Student: How does a nanobody grip a largely helical surface where greasy methionines and other aliphatic side chains sit among polar glutamines? The target is a secreted protein from Granulibacter bethesdensis, or possibly one domain of it.

Target sequence: MTLTRHVLPAFVAGLFSIGVAQAADAPSAIPAPTADMKAVRLAAANQLGVLEYCQSRGDISAETLDIQRKIIAMLPPPADAGEAAAEQTGKGGTVSMGGQTISIEDAAKRQQTTPTALCKQMETMLKQNMAQMNSQMNGLKK

Starting nanobody: QVQLQESGGGLVQAGGSLRLSCAASGNIFSLYDMGWYRQAPGKEREFVAAIYTGIFPFYADSVKGRFTISRDNAKNTVYLQMNSLKPEDTAVYYCASGSGLYWGQGTQVTVSS

Backbone model:
């Protein structure tokens, strides 16, 4: 019998609670890979570079670069020595994350779109992220 | 503070499909790089897929061509479409953001032969 039921307790809390009874508790017993703040910083620096590449193409405004710079400034210190190189890689149009890379051009081909469309999509996503973050940081103003 | 909520796990026969969802709320880390990791009993947690900036997908070699990660920006939700499932895909699947800074509680996927 093919089980297609999505039992509410089983698909989330239930399965996951029962599952941890087998001592699959490695995430809680081993410190989370907080060393990945380096990875977060390198990814954010690369994204700044990719946005610079997009701006140099005329696809996005220079104001968008300032948004990304503000986001990077909000990341927990310290800065990583590799951030300058990650940004430089992005300026060449290469998206880099976790040791994997793809050029904007190749990503556009895979998605059956254009580099201009991806650049504009990055700008739109970044503006939405900043707006959402500003709302959270401001809280509910009285 | 980031909260990640997985759903869509379950039991499925080999060759079948499942779609996992991860709804994210909270800070900027949940919006930049979202992904999936999995841990089978007695094994180390391994990377499955991630979507960088909501646009650029990356996959582990073991799932390329079978799994697809995507994001619905309006719902702030990341999906993992898992096709051609194999018993080796049996694991607890964790949604993660910030390259592993934040984790969901996991959802069990069991692929029977």

Tutor: It has to bury nonpolar surface without stranding polar groups. Every structure and binding effect here is computed, not measured. Numbering runs sequentially along each chain, with no antibody scheme, and each candidate is compared with the current lead.

Student: Suppose we introduce F56I and F58W in CDR2. What happens to binding?

Tutor: Predicted binding decreases, so the starting design stays. Its Phe56 rests against target Val95, Ala107 and Met122, and its Phe58 covers the strand region around target Met97 and Ile102. The variant has no reliable placement, so neither substitution can be blamed individually.

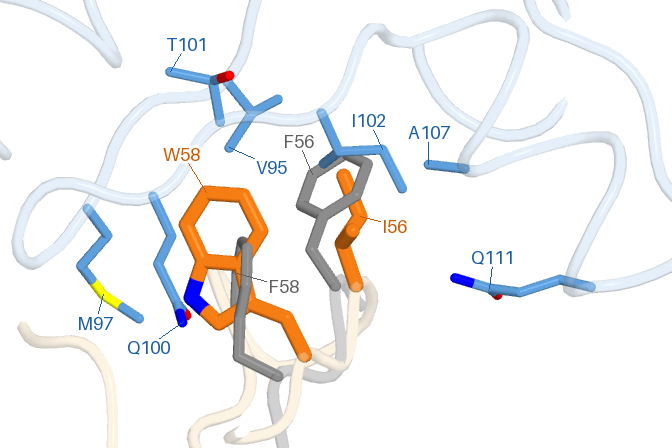
F56I and F58W near target Val95, Met97 and Ile102, with old side chains gray, new ones orange and target residues blue. The close-ups each come from a single predicted structure, whose polar contacts are dashed; the text counts only contacts that most of the models share.

Student: After I55F, also in CDR2, does the nanobody bind more or less avidly?

Tutor: Less avidly, the prediction suggests. Ile55 lies against target Gln121 and Met122 while its backbone hydrogen-bonds to target Gln111. A ring may be too bulky there, though the variant's position is too uncertain to tell.

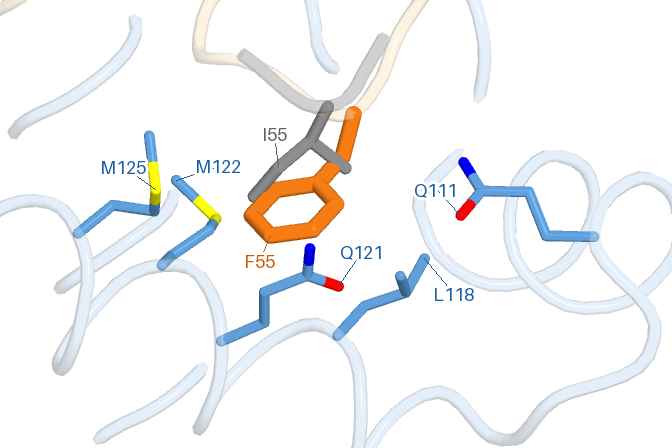
I55F, laid onto the earlier design's pose, near target Gln111, Gln121 and Met122.

Student: Is the variant with I28L and Y32N in CDR1 and L101G in CDR3 a stronger binder?

Tutor: No, it is predicted to bind about as well, and the current lead stays. Residue 28 moves from target Met133 to Gln132. Asn32 hydrogen-bonds to target Gln47 but gives up the tyrosine's contact with Ile71 and bond to Gln68. Gly101 loses target Met37 and only grazes Ala35. Gains and losses may cancel.

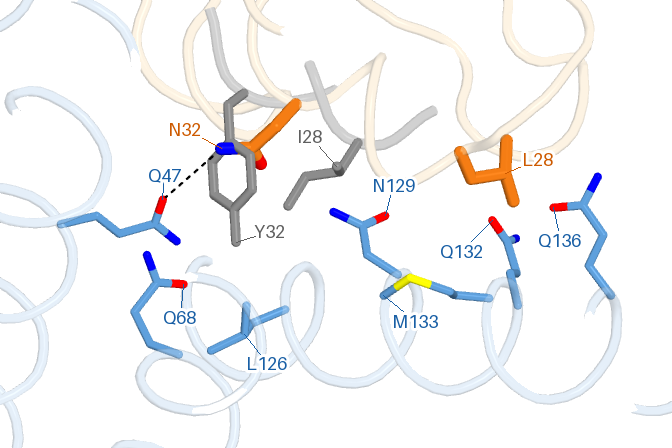
I28L and Y32N near target Gln47, Gln68, Gln132 and Met133.

Student: What happens with G100L in CDR3?

Tutor: Modelled binding decreases. Gly100 has no lasting contact with the target, and the leucine variant cannot be placed reliably. Contacts don't explain this, but the loop may need glycine's flexibility.

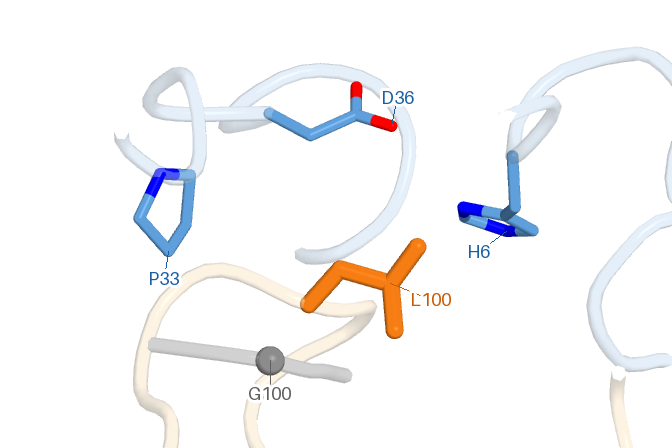
G100L near target Pro33 and Asp36.

Student: After T53F and I55V in CDR2, is binding more or less avid?

Tutor: Far more avid, by prediction, and this becomes the current lead. Thr53 touches target Gln47, whereas Phe53 also reaches Leu51 and Met122. Val55 keeps the isoleucine's contacts. As the nanobody resettles, its Phe56 gains target Ile104 and its Phe58 loses Met97. Burying a ring between helices is a plausible reason, but the substitutions arrive together.

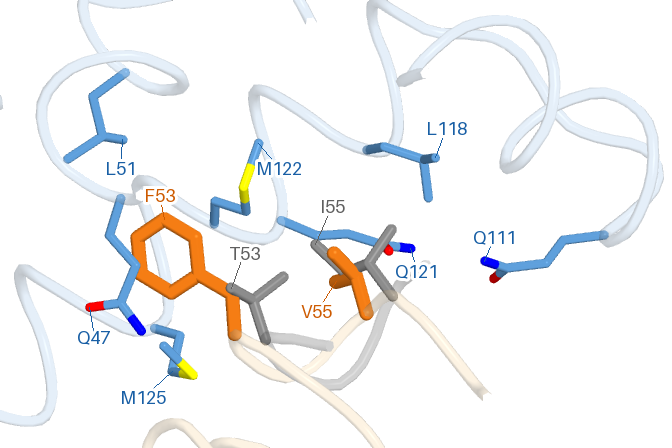
T53F and I55V near target Gln47, Leu51, Gln111 and Met122.

Student: Is the G98F variant, changed in CDR3, a stronger binder?

Tutor: Yes, it is predicted to be stronger, and it takes over as the current lead. Gly98 only brushes target Val40, while Phe98 meets Val40, Ile71 and Leu75, probably covering a greasy patch that glycine leaves open. In the adjusted pose, binder Phe29 reaches target Met74 and binder Asp33 hydrogen-bonds to target Gln47.

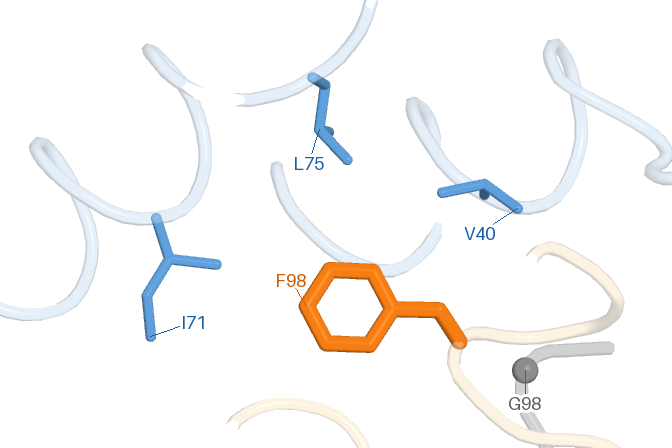
G98F near target Val40, Ile71 and Leu75.

Student: Suppose we introduce F53T and F98I. What follows?

Tutor: Predicted binding falls sharply, so both phenylalanines stay. Thr53 keeps target Gln47 and Met122 but loses Leu51. Ile98 leaves the Val40 patch for target Met97. Shorter, branched side chains seem unable to span these surfaces, though their shares of the loss are unknown.

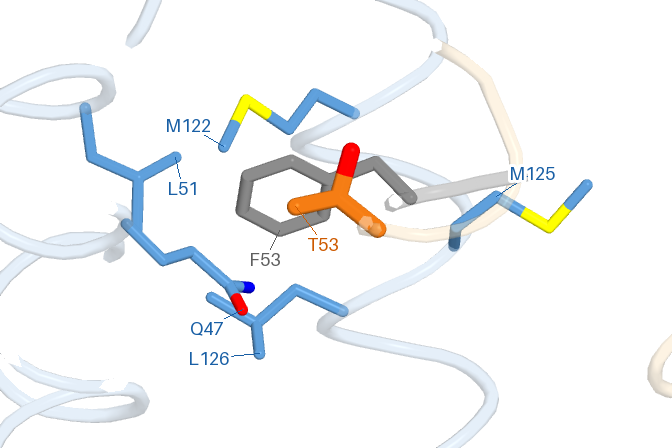
F53T near target Gln47, Leu51 and Met122.

Student: After Y52D in CDR2, does it bind more or less avidly?

Tutor: Much less avidly in the model. Tyr52 lies against target Ala43, Val95 and Met97. Asp52 keeps Met97 and hydrogen-bonds to target Gln47, but the nanobody moves, and its Asp33 loses its own bond to that glutamine. In this setting, the new bond apparently cannot repay the lost packing.

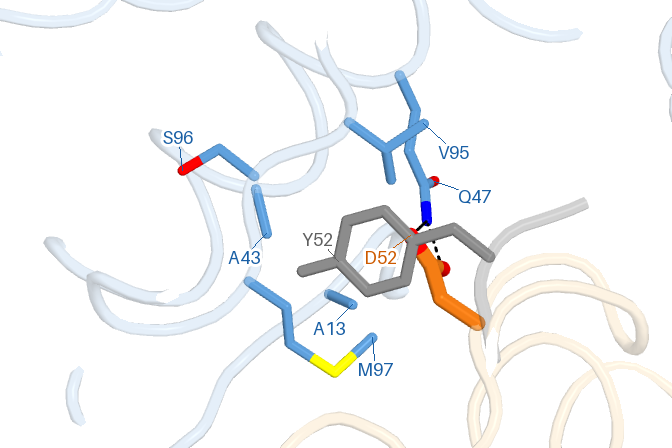
Y52D near target Ala43, Gln47, Val95 and Met97.

Student: Is the variant with Y32Q and L101Y stronger?

Tutor: Yes, computed binding is stronger, making it the current lead. Gln32 keeps only target Met125, shedding the tyrosine's other contacts and its bond to Gln68. Tyr101 extends the leucine's contact with target Val40 to Pro31, Ala35 and Met37, and binder Phe29 gains target Asn129 and Met130. That added coverage may outweigh the losses, but neither substitution is isolated.

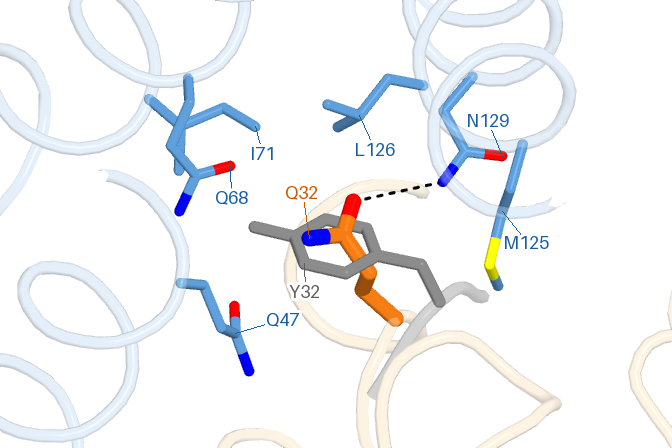
Y32Q near target Gln47, Gln68, Ile71 and Met125.

Student: What happens with F98A and S99R in CDR3?

Tutor: Binding is expected to decrease, so the current lead holds. Ala98 loses target Leu75 and scarcely reaches Val40. Residue 99 moves from target Ala39 and Val40 to Ala43 and Met97, hydrogen-bonding to the Ser96 backbone. Those new contacts probably cannot replace the ring.

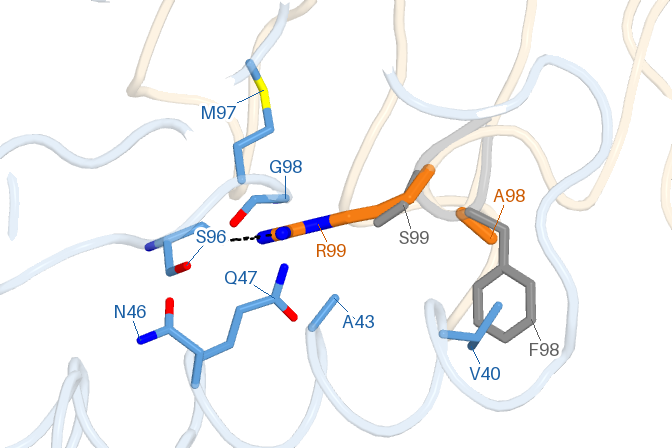
F98A and S99R, with the old binder laid onto the new pose, near target Val40, Ala43, Ser96 and Met97.

Student: After S30F in CDR1, together with Y52D and Y101L, is binding more or less avid?

Tutor: More avid, the model suggests, and all three enter the current lead. Ser30 has no stable partner, whereas Phe30 meets target Ile71, Met74 and Leu75. Asp52 trades target Ala43 for a bond to Gln47 and keeps Met97. Leu101 retains target Met37 and Val40, and binder Gln32 now bonds to target Gln68. Since Y52D alone is unfavorable in an earlier background, the new ring may offset it, or the altered pose may suit it better.

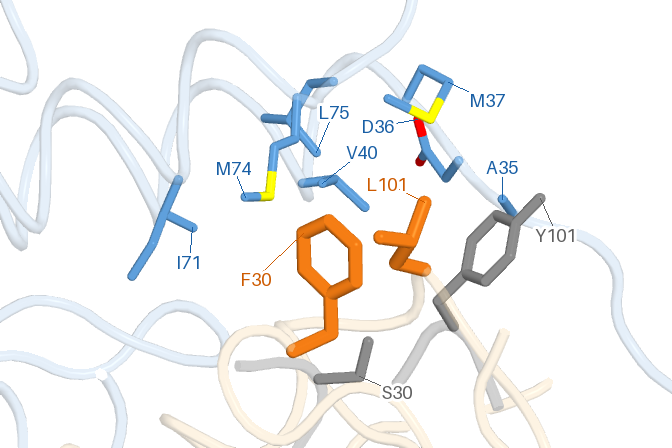
S30F and Y101L near target Met37, Val40, Ile71, Met74 and Leu75.

Student: Is the F98W variant a stronger binder?

Tutor: No, it is predicted to be far weaker. Phe98 here contacts target Val40, Ala44, Ile71 and Leu75, while Trp98 keeps only Val40 and Leu75. Binder Phe30 also loses target Leu75, and binder Asn27 and Ile28 leave target Met133. The larger ring seems to push CDR1 out of place.

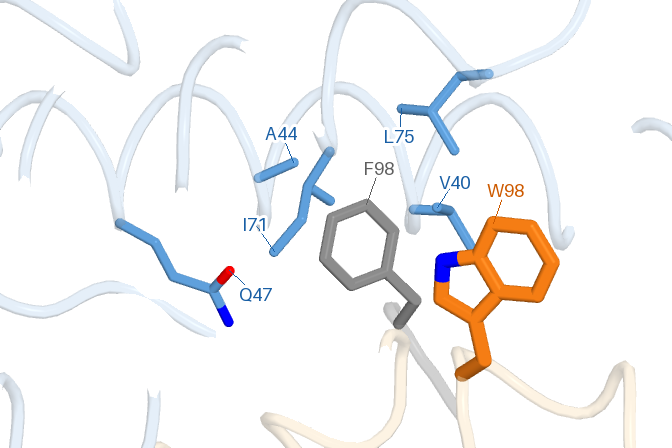
F98W near target Val40, Ala44, Ile71 and Leu75.

Student: Suppose we introduce D33N in CDR1 and F53A. What happens?

Tutor: Predicted binding drops steeply, with no trustworthy arrangement for the complex. In the current lead, Asp33 bonds to target Gln47 and touches Met97, while Phe53 contacts target Gln47, Leu51, Met122 and Leu126. Alanine probably leaves a gap, and removing the charge may add to the cost.

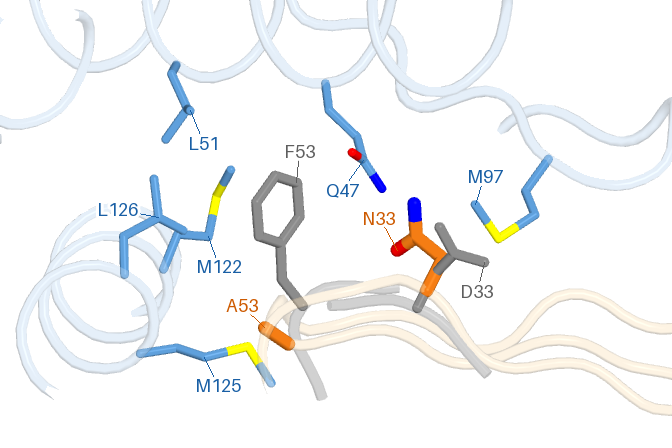
D33N and F53A, laid onto the earlier design's pose, near target Gln47, Leu51, Met97 and Met122.

Student: After D33Q alone, does it bind more or less avidly?

Tutor: Less avidly, as modelled. Gln33 still touches target Met97 but loses the bond to Gln47. A short carboxylate seems better placed to accept a hydrogen bond from that amide.

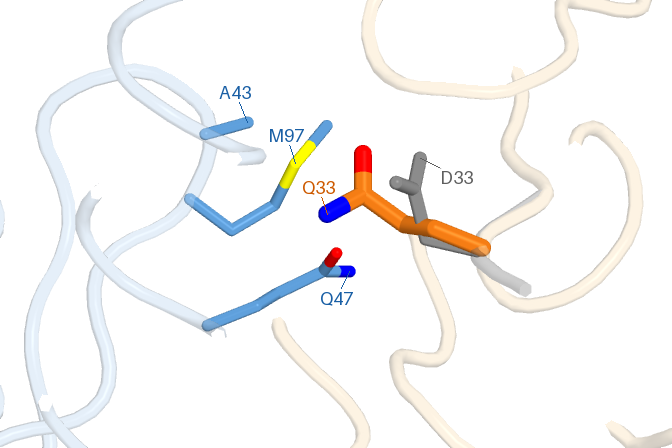
D33Q near target Gln47 and Met97.

Student: Is the variant with D33T and D52F stronger?

Tutor: No, predicted binding is weaker, and both aspartates stay. Thr33 keeps target Met97, and Phe52 adds target Val95 and Met122, but neither hydrogen-bonds to Gln47. Extra nonpolar contact apparently does not make up for those bonds.

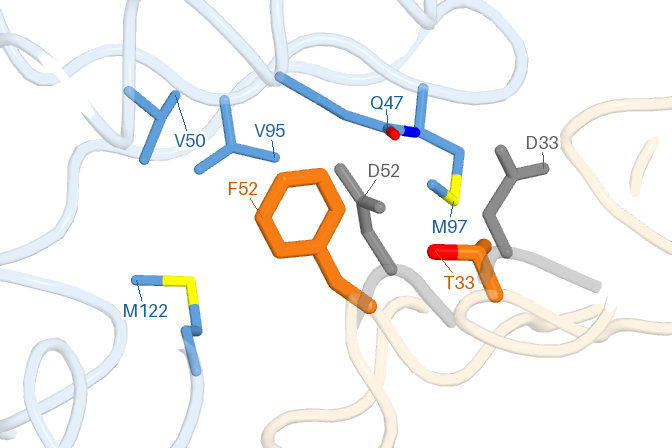
D33T and D52F near target Gln47, Val95, Met97 and Met122.

Student: What happens with F29I in CDR1 and F58I?

Tutor: Computed binding stays about level, so the current lead remains. Ile29 keeps target Ile71, Asn129 and Met133 but loses Met74 and Met130. Ile58 holds only Gln100 of the target's strand region. The contacts don't explain why such losses cost so little.

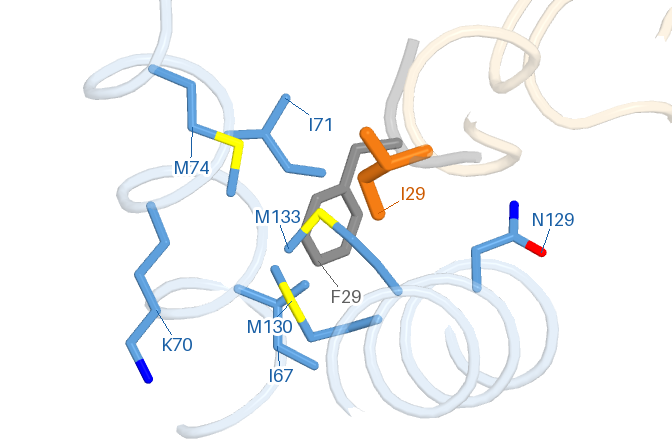
F29I near target Ile71, Met74, Met130 and Met133.

Student: After F58W and S99W, is binding more or less avid?

Tutor: Far less avid, by prediction. Trp58 keeps the phenylalanine's partners and adds target Ser96. Trp99 presses against target Val40, Ala43 and Met97, which serine only skims. Yet binder Phe30 loses target Ile71, Gln32 loses target Leu126, and Asp33 loses target Met97. The added bulk may disturb the fit of CDR1.

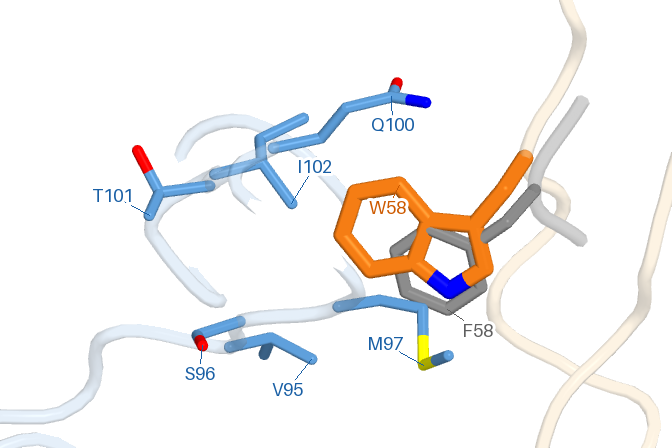
F58W near target Val95, Ser96, Met97 and Ile102.

Student: Which design comes out best overall?

Tutor: The one carrying S30F, Y32Q, Y52D, T53F, I55V and G98F, with Leu101 restored. Its interface is confidently modelled, and it is predicted to bind far better than the start.

Its sequence: QVQLQESGGGLVQAGGSLRLSCAASGNIFFLQDMGWYRQAPGKEREFVAAIDFGVFPFYADSVKGRFTISRDNAKNTVYLQMNSLKPEDTAVYYCASFSGLYWGQGTQVTVSS

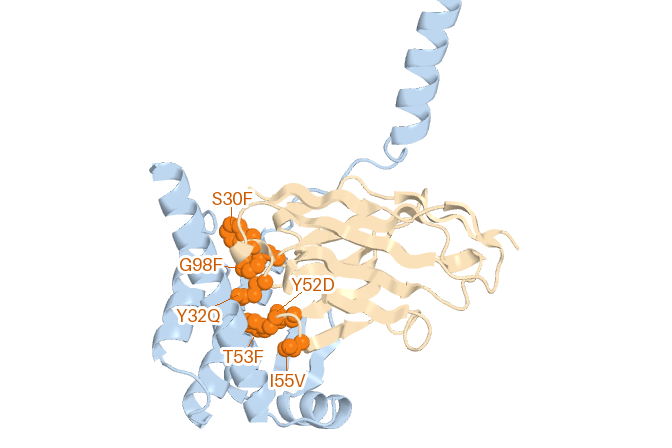
The whole final complex, with the target pale blue, the binder pale orange and side chains that differ from the start as orange spheres.

Student: So what does this target want from a binder?

Tutor: The predictions favor phenylalanine on its nonpolar helical patches: binder position 98 against target Val40, Ile71 and Leu75, position 53 against target Leu51 and Met122, and position 30 against target Ile71 and Met74. Only the gain at 98 is isolated. Between the patches, they favor hydrogen bonds to target Gln47, especially from binder Asp33. Asp52 joins in, but is unfavorable when introduced alone.

Binder Phe56 and Phe58 cover the target's strands, and Phe29 lies along the helix bearing target Met133, though 29 and 58 tolerate isoleucine as a pair. The predictions also favor a compact aliphatic residue at binder position 55 and glycine at 100. They argue against shrinking the rings at 53 and 98, replacing Asp33, or placing tryptophan at 98, and tryptophans at 58 and 99 appear only in weaker candidates. Side chains that fill a patch without displacing their neighbors are expected to bind best.